# Designing a minibinder against a cupin domain

A strand-rich protein surface poses a mixed chemical problem: its nonpolar side chains need covering, while its charged groups and exposed backbone need partners to replace any water displaced. The target here is a cupin domain-containing protein from an Acidimicrobiia bacterium, and the binder is a 65-residue miniprotein. Every structure and binding outcome below comes from computational prediction, not measurement.

Target sequence: MSEDRVQVVRGSAEPVPLPLIASGGEALAVVWPGVGSQHRSLHRLLLEPGGRTIDLQHPSESVYYVRAGSVTVTDGDDGAQHALVEGSMVHVDPSTAHRFEAGADGAEIVGGPCPPDPSIYESREV

Starting binder: GEEVFEFEVGGEKYQMKVPKDSNAAQVLSKLMEKGNPYALLQLREAMKMKSDDYEIVIPKDELSQ

Modelled complex:
Amino acid sequence: MSEDRVQVVRGSAEPVPLPLIASGGEALAVVWPGVGSQHRSLHRLLLEPGGRTIDLQHPSESVYYVRAGSVTVTDGDDGAQHALVEGSMVHVDPSTAHRFEAGADGAEIVGGPCPPDPSIYESREV
Amino acid sequence: GEEVFEFEVGGEKYQMKVPKDSNAAQVLSKLMEKGNPYALLQLREAMKMKSDDYEIVIPKDELSQ
């Protein structure tokens, strides 16, 4: 009797860095097409105090959770800013530019586009 | 108090509990209405992740075919 196949992603695995940080941090892929997921990108955005992402923009909607620290998310279309703390969630409409900047204690933000934006990973495919 | 959100991905049931009247409750309510279960699963896993000692199981129906 065959069993359904599953994939397990562990934190001890070799880091998969992504080019999503402008300064003061790192971005790591956890769930992404490289481990077989077709339906979501789960990235860790680890920001030092004052750390910033690049402007993020994807064809699909994105969702994020603030696991630690504090962060400001900026809507790249109108410049609106929202202060977020641990436990906050962020939903971003399709094609909406956004960026994160960590507060004085830094931040960890976990999330990404659902479904994946392949352009995030193009350097790894070449 | 807490608000409970239940949803289903690929026949599997999941649950999230967040504080009532919170930003999280507002986002989750919006996502429940939009009907994108993988966005909900994303947030549930992000909430449950711990530091570098995490383990995420990707079920068969999510994997590439």

Each variant is built on, and compared with, the incumbent: the best design so far, initially the starting binder. Replacements always refer to the binder.

## 1. I58L and Q65K

Binder loop residue I58 forms a backbone hydrogen bond with target Q7 and rests against Q7 and V31. The terminal Q65 has no stable partner.

The pair is predicted to be neutral, so the incumbent stays. L58 keeps these contacts and adds target V9 and V35, while K65 remains unengaged. Binder V57 loses target V6, which may offset the added coverage.

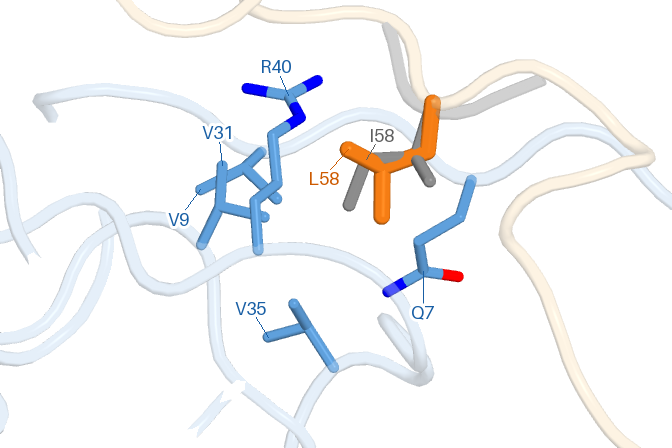
I58L with target Q7, V9, V31 and V35; in close-ups, the old side chain is gray, the new one orange and the target's residues blue. The close-ups each come from a single predicted structure, whose polar contacts are dashed; the discussion ignores those that don't recur across predictions.

## 2. K50R and Y54F

Both binder positions lie in the loop after helix 2. K50 grazes target R67, while Y54 lies against target R10, G11 and V30, with a backbone hydrogen bond to G11.

In silico, the variant ties with the incumbent and is set aside. Both new residues reproduce the old contacts, suggesting that the tyrosine hydroxyl contributes little.

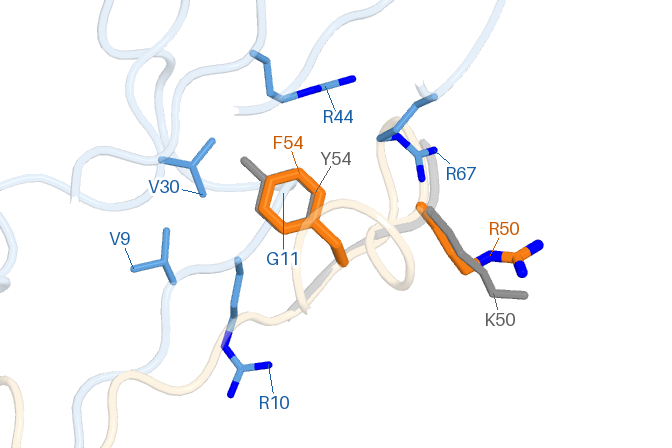
Y54F and K50R with target R10, G11, V30 and R67.

## 3. M49Y and I58Y

Binder M49, just past helix 2, contacts target L42 and R44 and hydrogen-bonds to R67 through its backbone. I58 sits against target Q7 and V31.

The predicted effect is neutral, and neither tyrosine is kept. Y49 gives up target L42 but gains V30 and further contact with R67. Y58 leaves V31 for S37 and shifts its backbone bond from Q7 to R5. The rings seem to trade contacts without net benefit.

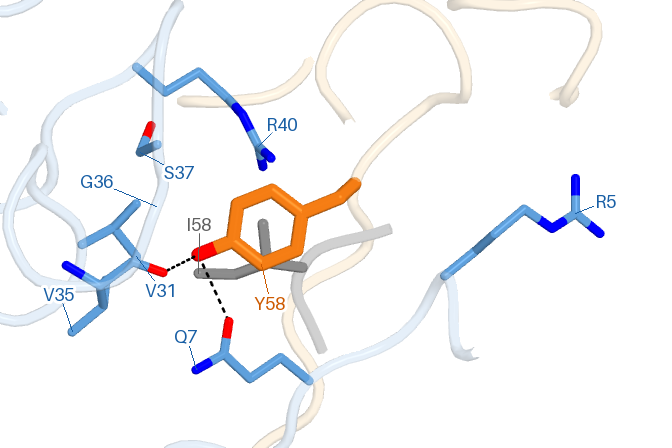
I58Y with target R5, Q7, V31 and S37.

## 4. K34R and Q65N

In binder helix 1, K34 forms a salt bridge with target E61 and leans on H91. Q65 is unengaged.

This variant performs like the incumbent in silico and is not adopted. R34 preserves the salt bridge but leaves H91. N65 hydrogen-bonds to target Q38 as binder S64 loses its hold on G36 and Q38, so the tail may simply be exchanging anchors.

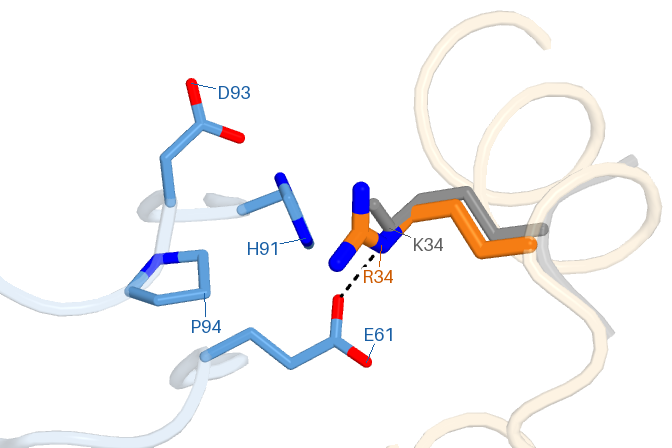
K34R with target E61 and H91.

## 5. A24E and Q42S

Binder A24, in helix 1, touches target M89. Q42, in helix 2, nestles among target R40, L42, V63, G111 and C114 and hydrogen-bonds to the S41 backbone.

Together the replacements are predicted to be neutral, leaving the incumbent in place. E24 still meets M89, whereas S42 only skims the pocket. Glutamine's many contacts appear dispensable, although compensation by E24 cannot be excluded.

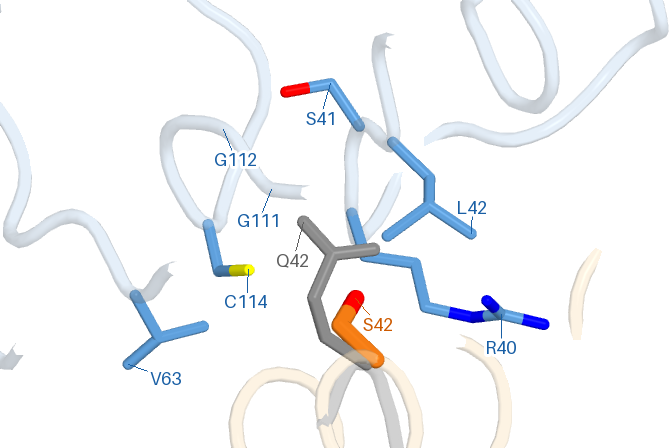
Q42S with target R40, S41, L42, V63 and C114.

## 6. K50H

Binder loop residue K50 makes only glancing contact with target R67.

Histidine makes no appreciable difference in silico and is not retained. It is just as peripheral, suggesting that this side chain has little role in recognition.

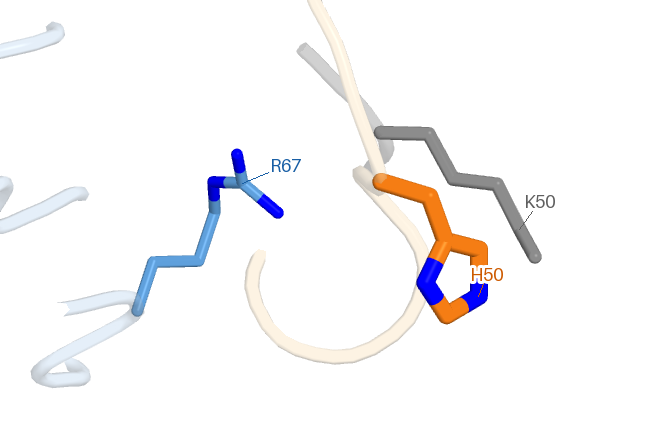
K50H with target R67.

## 7. N36R

Between the binder's helices, N36 hydrogen-bonds to target E61.

The prediction is neutral, and the incumbent stands. R36 forms a salt bridge with E61 and a hydrogen bond to the target C114 backbone. The cost of desolvating and ordering a long charged side chain may cancel these gains.

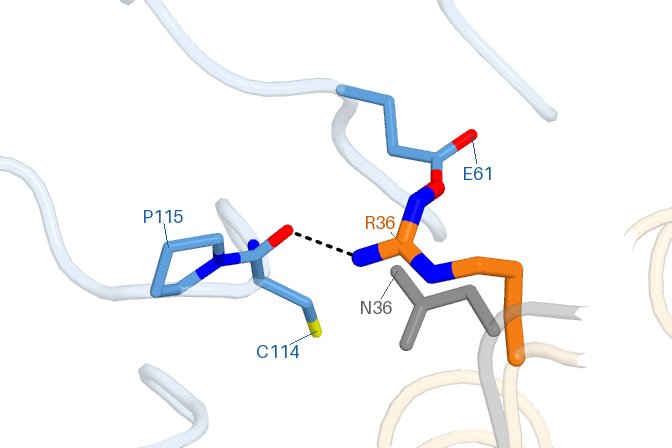
N36R with target E61 and C114.

## 8. E45T

In binder helix 2, E45 forms a salt bridge with target R40.

The variant outperforms the incumbent in silico and takes its place. T45 hydrogen-bonds to R40 and adds contact with target L42, though the salt bridge from binder K34 to target E61 disappears. Threonine probably suits this mixed surface by offering a hydroxyl to the arginine and a methyl to the leucine.

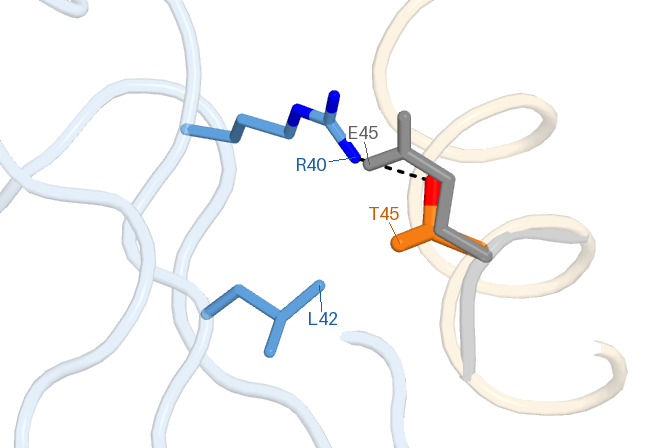
E45T with target R40 and L42.

## 9. A24L

The methyl group of binder A24 sits against target M89.

Leucine is predicted to be strongly deleterious and is discarded. It still touches M89, but binder N23 loses target S88, and binder A39 and Q42 lose target V63. Its branched bulk may disturb the seating of both helices, whereas the unbranched glutamate of variant 5 could bend toward solvent.

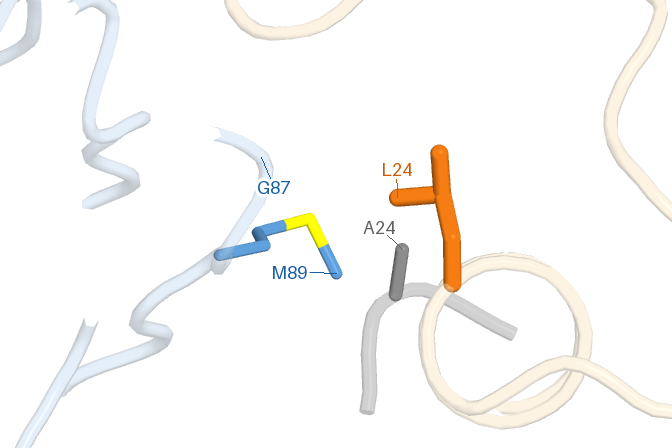
A24L with target G87 and M89.

## 10. N23P and I56Y

Binder N23, in helix 1, contacts target S88 and hydrogen-bonds to the M89 backbone. I56, in strand 3, pairs its backbone with target V9 and covers V31.

The variant underperforms in silico and is dropped. P23 has no lasting target contact. Y56 keeps its partners and adds target V30, which binder Y54 loses along with R10; the salt bridge from binder D52 to target R44 also goes. Either the missing amide or crowding by the ring could be responsible.

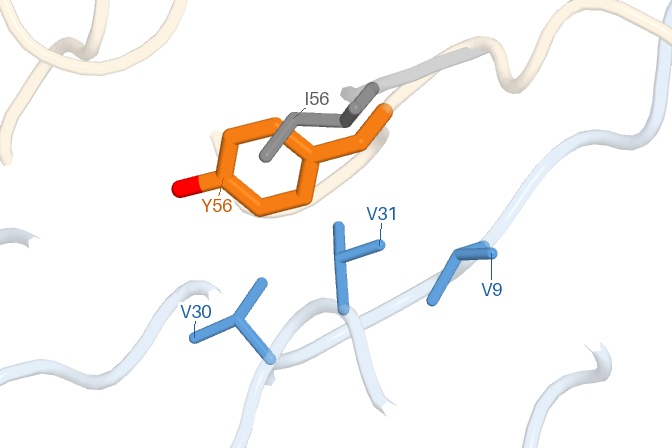
I56Y with target V9, V30 and V31.

## 11. L41Q and M49W

Binder L41, in helix 2, rests on target R40. M49 lies against target L42 and R44, its backbone bonded to R67.

A deleterious effect is predicted, so the incumbent remains. Q41 still meets R40, and W49 spreads to target G11, V30, R67 and V110, while binder S51 loses its backbone bond to target R44. The indole may distort the loop, or glutamine may cover R40 less well; the pair cannot distinguish these.

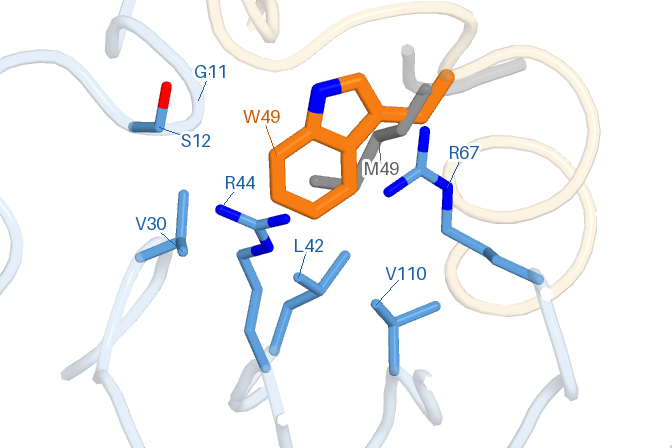
M49W with target G11, V30, L42, R44, R67 and V110.

## 12. L43Q and K60R

From binder helix 2, L43 contacts target V63, Y64 and M89. K60, in the tail, lies against target R5 in the incumbent.

This variant underperforms severely in silico and is not kept. Q43 hydrogen-bonds to the Y64 backbone but puts a polar amide between V63 and M89. R60 brings its positive charge close to that of R5. Desolvation and repulsion are both plausible penalties.

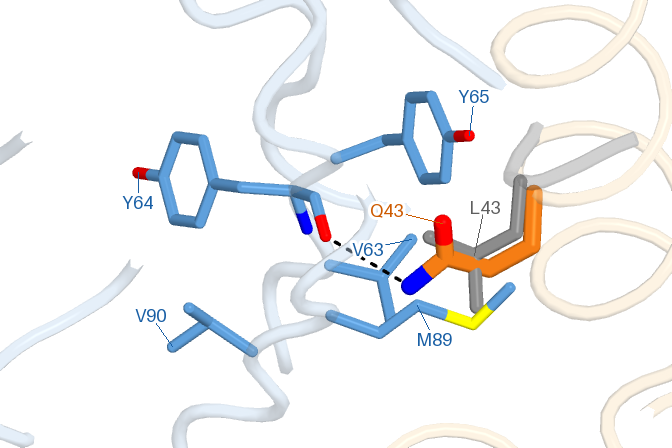
L43Q with target V63, Y64 and M89.

## 13. A24Y and T45N

Binder A24 touches target M89, while T45 bridges target R40 and L42.

The combination is predicted to be strongly deleterious, and the incumbent holds. Y24 retains M89 and hydrogen-bonds to the target G87 backbone. N45 keeps a hydrogen bond to R40 but loses L42. Bulk at 24 is suspect after variant 9, though removing threonine's methyl may also matter.

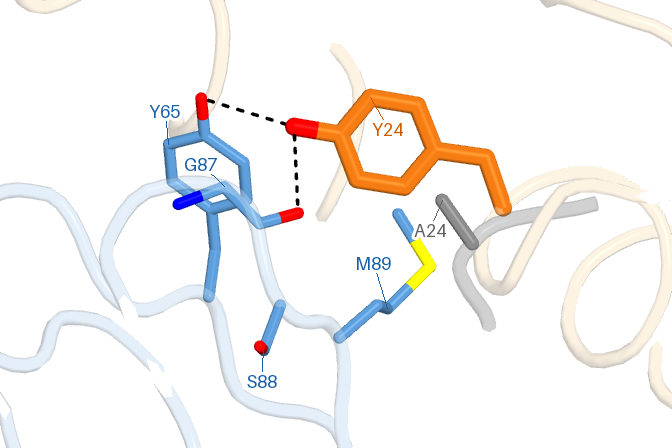
A24Y with target G87 and M89.

## 14. K34V and M49Y

In the incumbent, binder K34 leans on target H91, and M49 contacts target L42, R44 and R67.

The pair underperforms in silico and is abandoned. V34 loses H91 and only brushes target E61. Y49 retains just the backbone bond to R67, and binder D52 loses its salt bridge to target R44. Since Y49 is tolerated in variant 3, the cause may be valine's short reach or a tyrosine fit that depends on context.

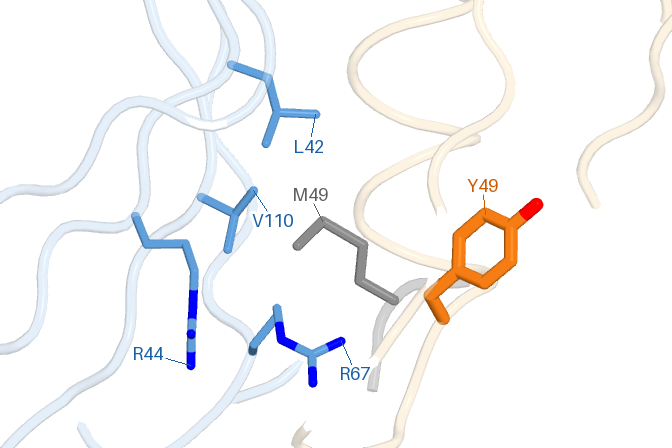
M49Y with target L42, R44 and R67.

## 15. Q42Y

Binder Q42 occupies the pocket around target L42, V63 and C114, now hydrogen-bonding to the backbones of target S41 and G112.

Tyrosine is predicted to be highly deleterious and goes no further. Yet Y42 keeps these contacts and adds hydrogen bonds to the target L42 and G111 backbones, so lost contacts do not explain the result. Given the tolerance for serine, the rigid ring may overfill the pocket.

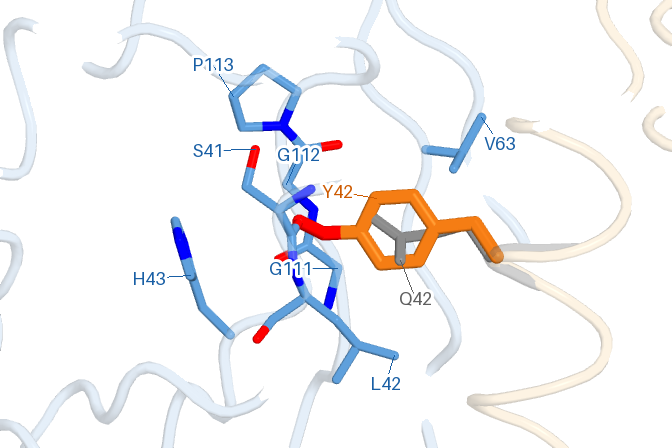
Q42Y with target S41, L42, V63, G111 and G112.

## 16. N23I and E55D

Binder N23 engages target S88 and the M89 backbone. E55, in strand 3, contacts target V8 and R10, forming a salt bridge with the latter.

In silico, the variant underperforms and is set aside. D55 preserves those interactions, whereas I23 cannot make the side-chain hydrogen bond and only grazes M89. With variant 10, this points toward the asparagine, although neither variant isolates it.

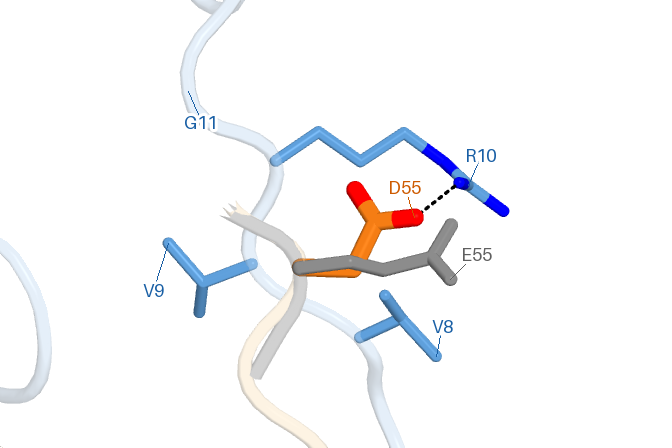
E55D with target V8 and R10.

## 17. I58L and Q65N

Binder I58 now contacts target Q7, V9 and V31, with its backbone bonded to Q7. Q65 has no stable partner.

The pair is predicted to be beneficial and becomes the incumbent. L58 keeps the same partners, and N65 lightly touches target Q38. Elsewhere, binder Y38 gains target R40, and the backbone of binder D61 bonds to target H39. The tail may settle better, but neither replacement can claim the credit: each appeared earlier in a neutral pair, without T45.

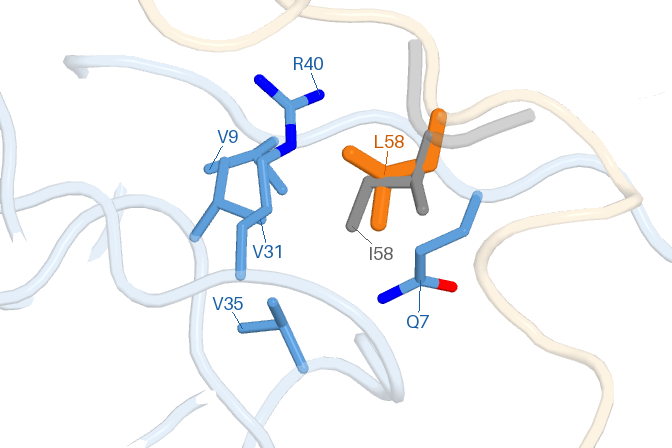
I58L with target Q7, V9 and V31.

## 18. Q42T and N65Q

Binder Q42 fills its pocket and bonds to the target S41 and G112 backbones. N65 skims target Q38.

The variant matches the incumbent in silico and is not adopted. T42 retains only target L42 and V63, while Q65 stays marginal. Nonpolar contact may suffice at 42, and asparagine does not appear essential at 65.

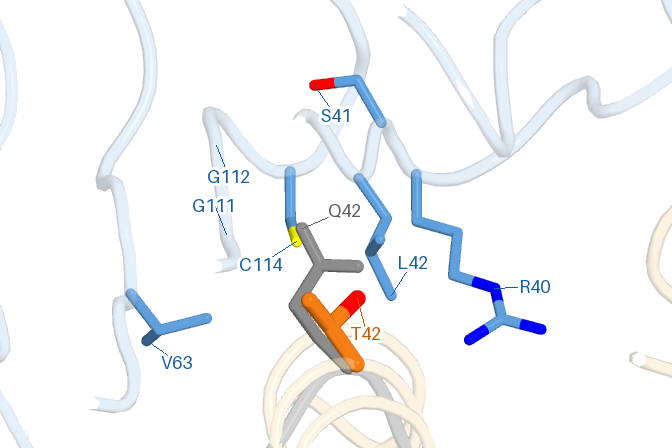
Q42T with target L42 and V63.

## 19. N36R and Q42T

Binder N36 hydrogen-bonds to target E61, and Q42 reaches into the pocket around target L42 and V63.

The predicted effect is neutral, so the incumbent is unchanged. R36 again engages target E61 and C114, and T42 touches L42 and V63. Binder K34 regains its salt bridge to E61, while binder L31 loses target H91. Extra charge pairing here again seems to bring no net advantage.

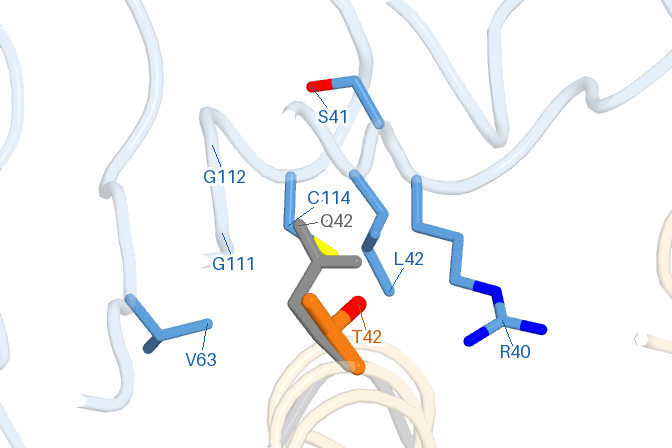
Q42T with target L42 and V63.

## What the predictions favor

The best design is variant 17, carrying E45T, I58L and Q65N. It far outperforms the starting binder in silico, with a confidently modelled interface.

Final binder: GEEVFEFEVGGEKYQMKVPKDSNAAQVLSKLMEKGNPYALLQLRTAMKMKSDDYEIVLPKDELSN

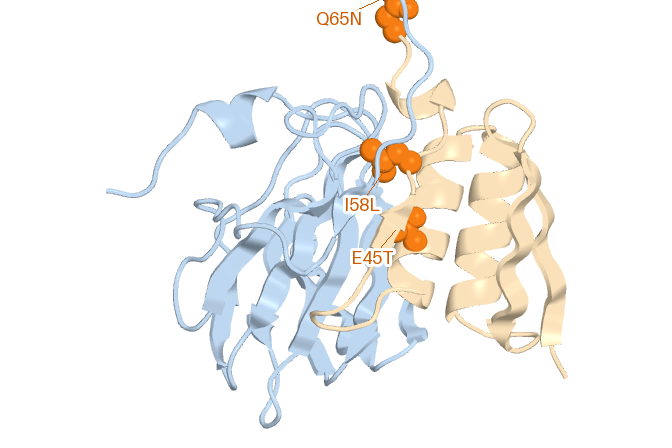
The final complex, with the target pale blue, the binder pale orange and side chains that differ from the start as orange spheres.

The modelled interface rests on nonpolar binder residues A24, V27, L28, L31, A39, L43, A46 and M47 covering target V63, Y65, M89, H91 and V110. Binder Y54, I56 and L58 pair their backbones with target G11, V9 and Q7 and cover V30 and V31. Acidic binder residues D52, E55 and E62 meet target R44, R10 and R40, respectively.

The predictions favor threonine at binder position 45, serving both target R40 and L42, and leucine at 58 together with asparagine at 65. Less certainly, because the evidence comes from paired replacements, they favor a hydrogen-bonding amide at 23, a long basic side chain at 34, leucine at 43 and flexible methionine at 49. Position 36 accepts asparagine or arginine, 42 accepts glutamine or a small hydroxyl residue, and 50 is permissive.

They argue against branched or aromatic bulk at binder position 24, tyrosine at 42 and, more tentatively, a polar residue at 43 or arginine beside target R5. On this target, the predictions favor side chains that fit the available space and local polarity over those that merely add contacts.